# A Minibinder on the Surface of YjhB

The target is ADP-ribose pyrophosphatase YjhB, a NUDIX-family protein from Actinomycetes; the chain shown may be one domain of it.

Target sequence: MSFVLVPASYVYLLREGADGTEVLLQLRQGTPYMDGHWAAAAAGHVERGETAYDAARREAAEELGVTDVGLEFAFTMQRTQHAEAIDERVDWFFTARTWAGEPRVVEPEKCAEIRWCPLDRLPEPMVPHEAYALAHLFSDTAYLTFGWQA

Starting design, a 91-residue minibinder: GKKFKSFEEALESAKEFVKEFKEKIKKLEKEKGKKIEYRMEINVLKKGKKAYVNVFLYNPEKNSAGFFRQEFKSEEEAEKFKEELIKELLN

Computed backbone of the complex, before any changes:
């Protein structure tokens, strides 16, 4: 029996504001996972038959209504919570500075708002592993771990 | 904004970031009547010839996290900053 990881893709849309780089975040609502927490404006599981890039593009369209997203790969993160199989994760993180359309809340029952936030002044509370990922953007880092208390 | 700061200004900013977080932790510990084990990581991250110092803080009781980041022109300067910050936080 082989150990398996549940894959997911995360898209951080970026823009340059007057006081530095801003990231588009969403306020989660109406879900059992991290309800009321700020997270990537688009993210979700990688499904059978698609790459992590494909999933990132699909999620951006489904959650924000944007297409032609100019993805740049940032890094992977391997996560655990030392509990259920679904909690063993590999996350693919992407940034994008170009896209077609205007980001909007497509699923208001699951997303209370989207907001452009200064990267160095994130709203609270943040989904913790995503705050960790954001803290590593624009570095040479290729691989992160989260939840592996040794 | 987050323009390049002097070493001393960046150091004071990082210390204030940590101090404010620790004050929130102490207040929450008093309210809940228990010790909260928070996570702090101070890392030097390379980007070509430049480097960053990151201070990552995570409060599991509230599922909240944030970070402070400062850019330096070299890894050497970033490592020096990290060493000085750790020293000052231990006081």

Every structure and every verdict on binding here was computed, not measured.

## Binder strands 1 and 3

The first mutant was G1V/R69F/E41H. In the starting design, Gly1, in a loop, only grazed the target's Asp19. Arg69, on strand 3, used its side chain to hydrogen-bond the backbone of target Ala135 and Leu137. Glu41, on strand 1, hydrogen-bonded to target Tyr132 and lay against it. The combination was predicted to be strongly deleterious, and the working design stayed as it was. The model could not place this mutant reliably, so its new contacts cannot be read. Phe69 has no polar group to replace Arg69's hydrogen bonds, which may have contributed, but the three mutations cannot be separated.

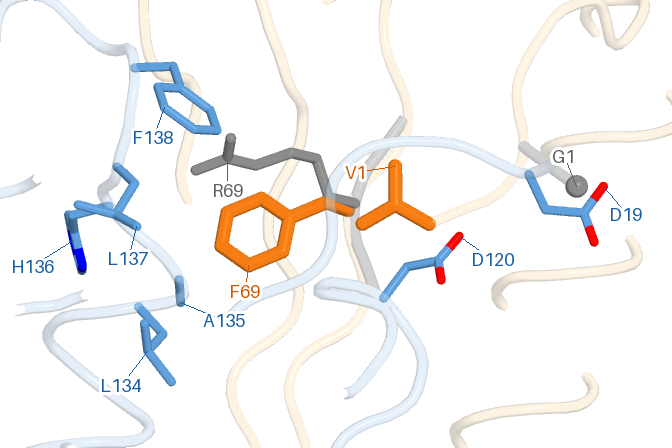
R69F and G1V modelled on the earlier design's pose, with the old side chains gray, the new ones orange and target residues including Asp19, Ala135 and Leu137 blue. Here and below, any dashes link polar atoms that lie close in one sampled model; a bond that most other predictions lack is treated as absent in the text.

E41I then tested position 41 alone, replacing the glutamate that held Tyr132 on a target helix. This single mutation was also predicted to be strongly deleterious and was not kept. Again the computed placement was too uncertain to show what Ile41 touched. A likely reason is that isoleucine, being purely hydrophobic, cannot hydrogen-bond to the tyrosine.

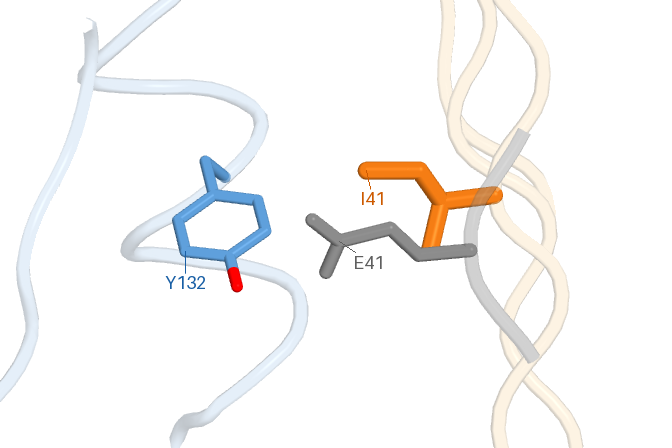
E41I on binder strand 1, beside target Tyr132.

K46S/A65V/F67T spread its changes over two strands. Lys46 paired with target Asp140 backbone to backbone, Ala65 sat against Pro128, and Phe67 covered Leu122, Leu134 and Ala135. The mutant was expected to bind far worse, a strongly deleterious result, and the working design was unchanged. No trustworthy interface emerged. Thr67 offers less hydrophobic surface than phenylalanine, a plausible cost, though the other two mutations may share the blame.

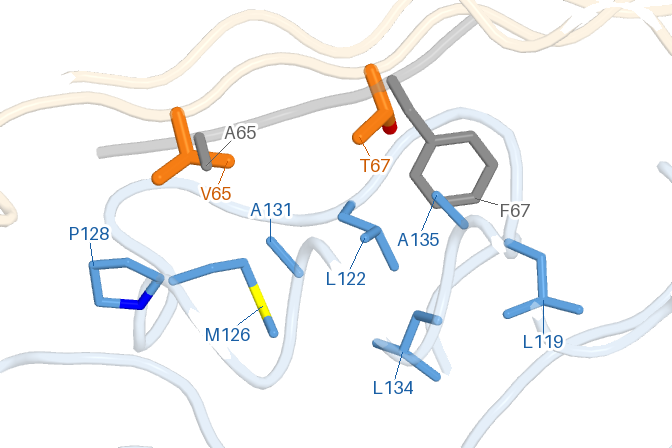
F67T and A65V on binder strand 3, near target Leu122, Pro128, Leu134 and Ala135.

E41F/K47H/R69G returned to Glu41 and Arg69, with their contacts to Tyr132 and to the backbone of Ala135 and Leu137, and added Lys47, which lay along target Phe138 and Ser139. The prediction was strongly deleterious once more; nothing was carried forward. The mutant's pose was unreliable too. Phe41 and Gly69 both lack the polar side-chain groups they replaced, which may matter, but no single mutation can be held responsible.

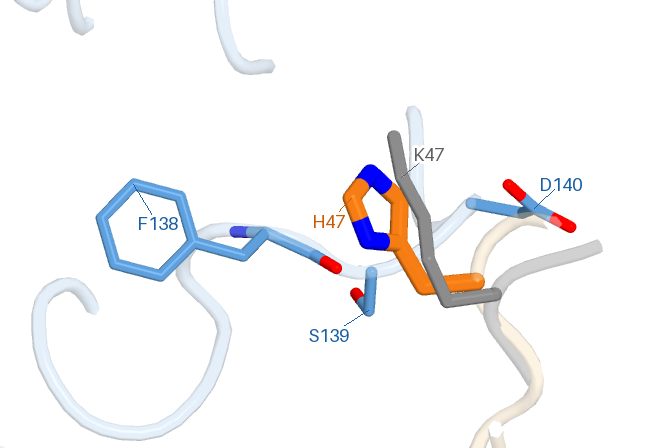
K47H modelled on the earlier design's pose, near target Phe138, Ser139 and Asp140.

R39A removed a long, charged side chain from strand 1. Arg39 had made only slight contact with target Tyr132, Phe146 and Gly147. Even so, the mutation was predicted to be strongly deleterious, and Arg39 stayed. The model found no dependable placement for the mutant, and the modest contacts of Arg39 do not explain so large an effect.

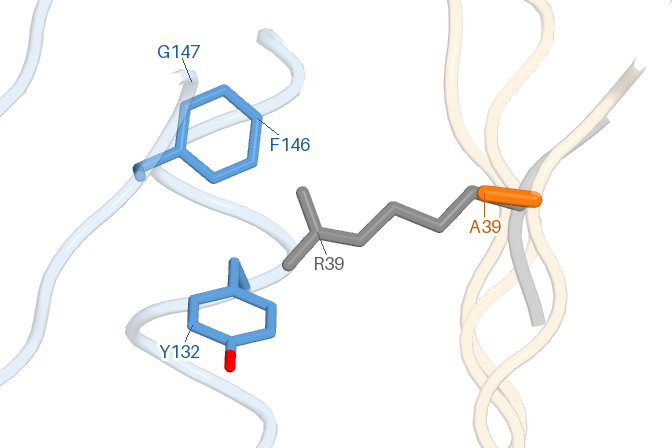
R39A on binder strand 1, near target Tyr132, Phe146 and Gly147.

## Position 67 on strand 3

F67L changed the residue covering Leu122, Leu134 and Ala135. It was predicted to be neutral, so Phe67 remained in the working design. Leu67 kept all three hydrophobic contacts and gained backbone pairing with Leu122. Elsewhere, binder Glu20 formed a salt bridge with target Arg121, while Tyr52 lost its side-chain hydrogen bond to the backbone of Phe138. One hydrophobic side chain had replaced another, which probably explains why little changed.

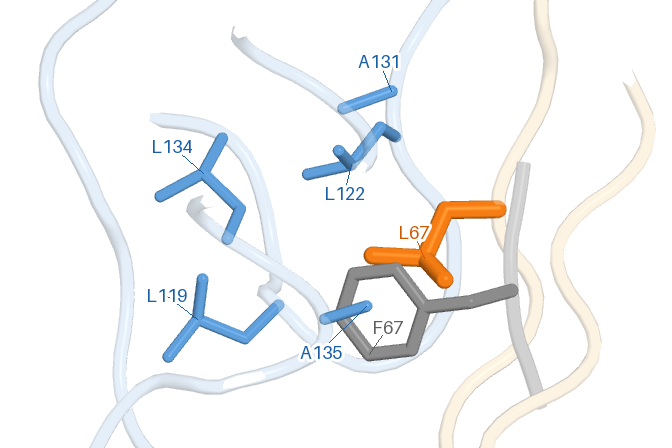
F67L on binder strand 3, near target Leu122, Leu134 and Ala135.

F67M put methionine in place of the same phenylalanine. This mutation was predicted to be beneficial, and Met67 entered the working design. It covered the same three target residues and paired with Leu122 through the backbone. The rearrangements elsewhere were nearly those seen with leucine, so the contacts do not explain why methionine did better. They do suggest that the site accepts flexible hydrophobic side chains.

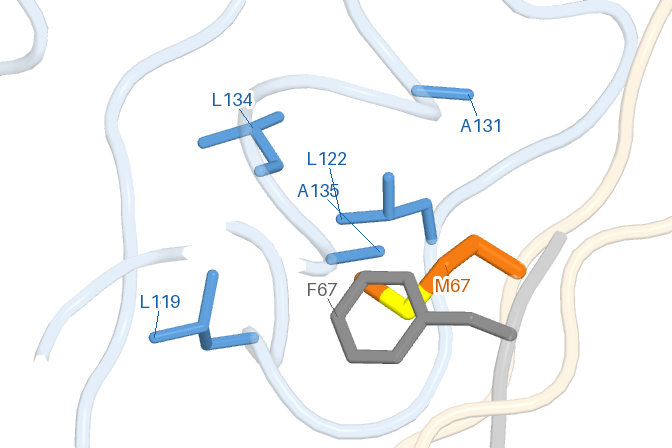
F67M on binder strand 3, near target Leu122, Leu134 and Ala135.

## Strands 2 and 3 around Ala135 and Arg121

N43Y/N54V/S64L altered three polar residues. Asn43 lightly met target His136; Asn54 rested on Ala135 and hydrogen-bonded to its backbone through the side chain; Ser64 skimmed His37, Pro125, Met126 and Pro128. The mutant was predicted to be neutral, and none of its mutations was adopted. Tyr43 gained firmer contact with His136, while Val54 stayed against Ala135 without the hydrogen bond, as expected for a nonpolar side chain. Glu41 lost its contacts with Tyr132, yet binder Arg69 gained a salt bridge with Asp120. Gains and losses may have offset one another.

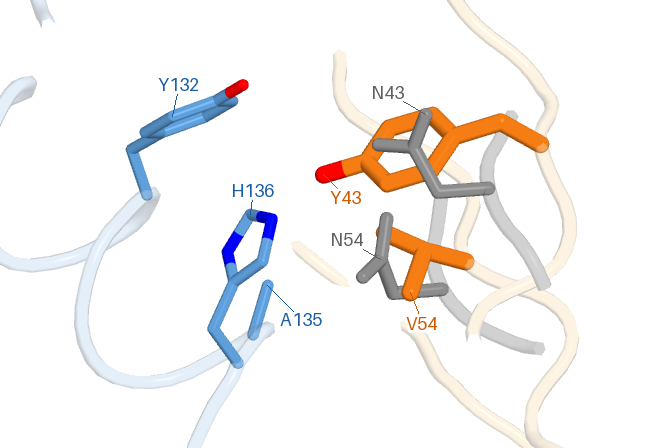
N54V and N43Y on the binder, near target Tyr132, Ala135 and His136.

R39E/N54S/F68E began from the Met67 design. Arg39 had brushed Tyr132 and Phe146, Asn54 held Ala135, and Phe68 made slight contact with Asp120. Together the mutations were predicted to be beneficial, and all three were carried forward. Ser54 preserved both contacts with Ala135. Glu68 formed a salt bridge with target Arg121, a natural match of opposite charges and a possible source of the gain. Glu39 made no lasting contact, and the share owed to each mutation is unknown.

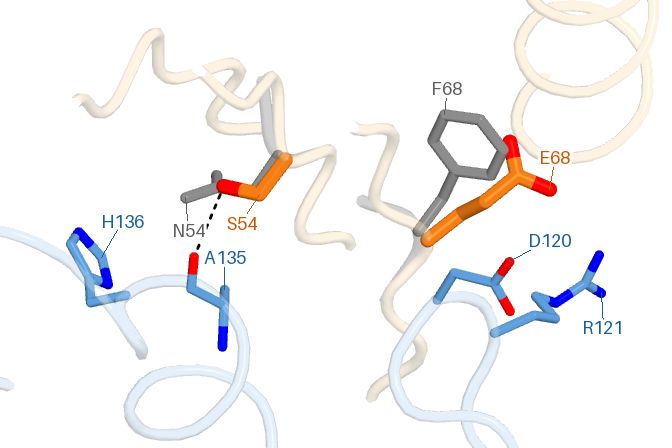
N54S and F68E on the binder, near target Asp120, Arg121, Ala135 and His136.

## Strand 3 along the target's 119–122 loop

N63Y/M67Y/E68Y placed three tyrosines on one strand. Asn63 had touched Met34 and paired through its backbone with His37; Met67 covered Leu122, Leu134 and Ala135; Glu68 held Arg121. The mutant was predicted to be strongly deleterious, leaving the working design intact. Tyr63 kept its contacts, and Tyr67 remained among the hydrophobic residues while hydrogen-bonding to the backbone of Leu119. Tyr68, however, lost Arg121, and Ser54 lost Ala135. Tyrosine carries no negative charge to replace glutamate's, which may be part of the cost.

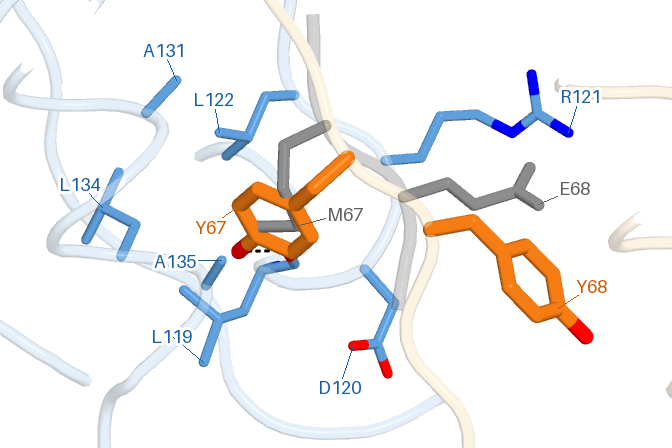
M67Y and E68Y on binder strand 3, near target Leu119, Arg121, Leu122 and Leu134.

E68D shortened the side chain facing Arg121 but kept its charge. It was predicted to be neutral, so Glu68 stayed. Asp68 retained the salt bridge, and binder Ser13 gained hydrogen bonds to Arg121. The preserved charge probably accounts for the similar result.

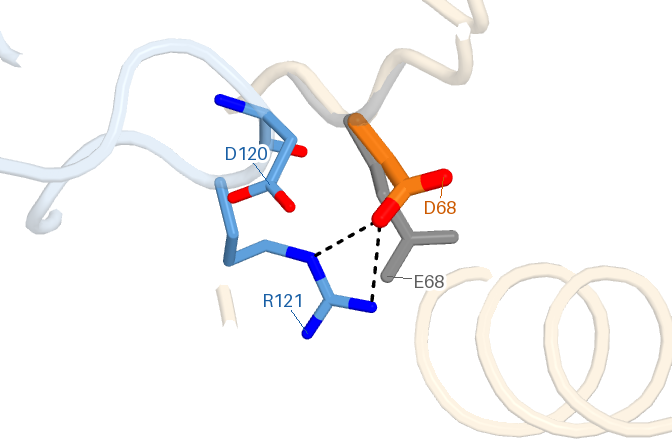
E68D on binder strand 3, near target Asp120 and Arg121.

## Tyr132, His136 and the backbone near Leu134

K3R/E41L/R69S combined a loop mutation with two strand mutations. Lys3 skirted target Ala18 and Asp19, and Glu41 held Tyr132. Arg69, besides lying along Leu119 and Asp120, now hydrogen-bonded through its side chain to the backbone of Leu134 and Leu137. The prediction was strongly deleterious, and no mutation was retained. Arg3 settled on Asp19, but Leu41 kept only its packing against Tyr132, and Ser69 kept only its backbone pairing with Asp120. The shorter serine probably could not replace arginine's reach, although E41L may also have contributed.

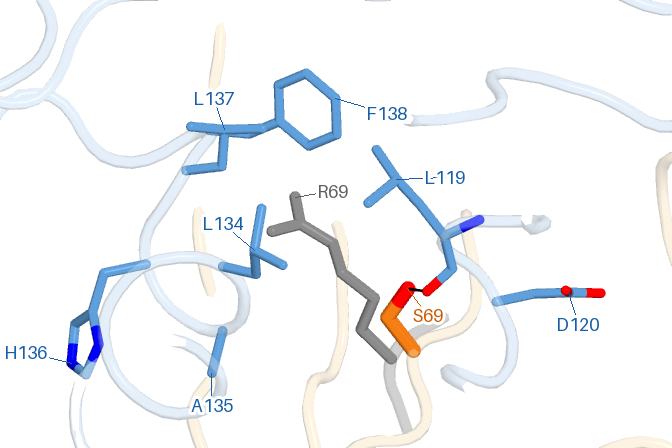
R69S on binder strand 3, near target Leu119, Asp120, Leu134 and Leu137.

N43H replaced the asparagine that lightly met His136. It was predicted to be neutral and was not kept. His43 lay more fully against target His136, as its larger aromatic ring might allow, but the added contact brought no predicted gain.

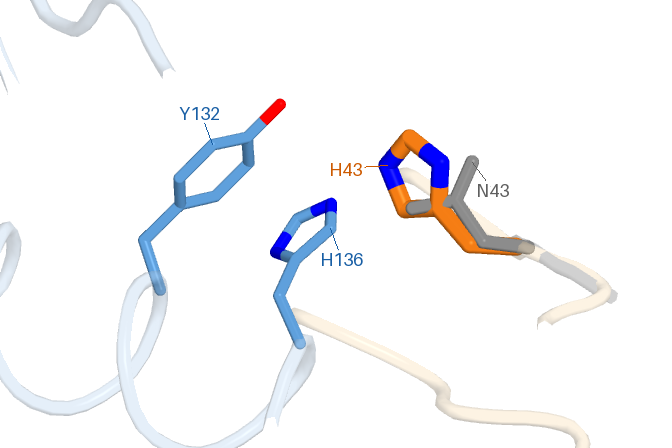
N43H on binder strand 1, near target Tyr132 and His136.

E41R/E68L/R69F changed three charged residues: Glu41 on Tyr132, Glu68 on Arg121, and Arg69 on the 119–120 loop and the backbone of Leu134 and Leu137. The mutant was predicted to be strongly deleterious and was set aside. Arg41 still lay on Tyr132 but hydrogen-bonded to Gln149 instead. Leu68 lost the salt bridge, and Phe69 lost the side-chain hydrogen bonds while gaining contact with Phe138. Lost polar interactions are a reasonable explanation, though not one that singles out any mutation.

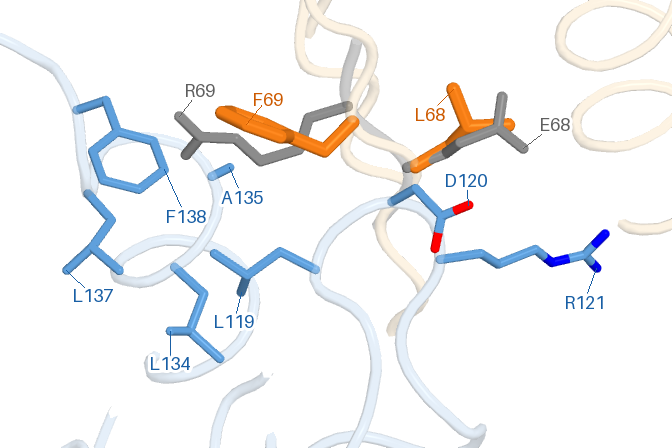
R69F and E68L on binder strand 3, near target Asp120, Arg121, Leu134 and Leu137.

## Helix 1 beside Arg121

E20D shortened a helix residue that had only a faint contact with Arg121. The mutation was predicted to be neutral, and Glu20 remained. Asp20 made no durable contact, perhaps because it is shorter, while Arg69 gained a side-chain hydrogen bond to the backbone of Ala135. So slight a contact was probably easy to lose.

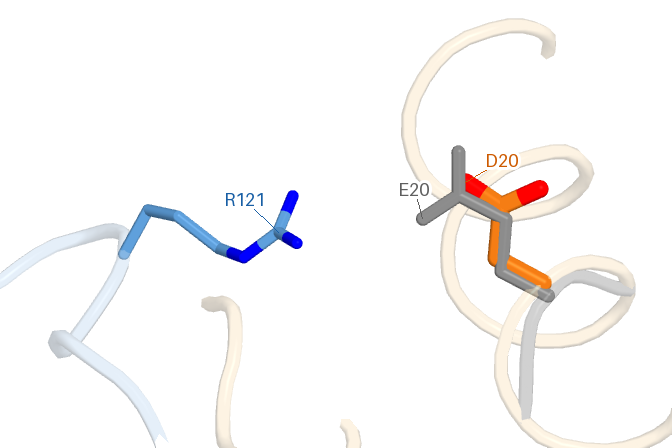
E20D on binder helix 1, near target Arg121.

## The complete interface

The best design was the working design carrying R39E, N54S, F67M and F68E. It was predicted to be much better than the starting design.

Best design: GKKFKSFEEALESAKEFVKEFKEKIKKLEKEKGKKIEYEMEINVLKKGKKAYVSVFLYNPEKNSAGMERQEFKSEEEAEKFKEELIKELLN

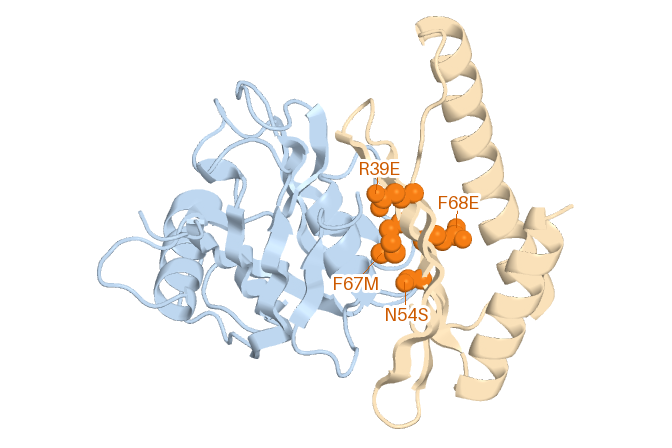
The whole complex, with the target pale blue, the binder pale orange and the side chains that differ from the starting design shown as orange spheres.

## What this target wants from a binder

The predictions favor glutamate at position 41, facing Tyr132. Isoleucine alone was strongly deleterious, and every mutant with histidine, phenylalanine, leucine or arginine there also fared badly, though always alongside other mutations. The Tyr132 contact is not the whole story, since one neutral mutant lost it while keeping Glu41.

Position 67 should be hydrophobic, to cover Leu122, Leu134 and Ala135. Methionine was favored over phenylalanine, and leucine matched phenylalanine. Threonine and tyrosine appeared only in poor combinations, so caution is warranted there. Beside it, an acidic residue at 68 suits Arg121: aspartate and glutamate were equivalent, while tyrosine and leucine lost the salt bridge in mutants that failed.

Arginine at 69 is worth keeping for its reach to the target's backbone, although its replacements were never tested alone. At 54, a small polar residue such as serine can hold Ala135, but valine's presence in a neutral mutant shows that the hydrogen bond is not strictly required. Position 39 remains puzzling: alanine was strongly deleterious alone, yet glutamate was accepted in a beneficial combination. Positions 20 and 43 tolerated change. Phe56, against Ala131, Tyr132 and Phe146, and Lys24, paired with Glu124, also contribute contacts, but neither was tested.

The predictions therefore favor matching charge at Arg121, hydrophobic cover near Leu122 and Leu134, and polar partners for Tyr132 and the exposed backbone. They advise against trading those polar groups for greasy or aromatic bulk, and against assuming that more contact means better binding.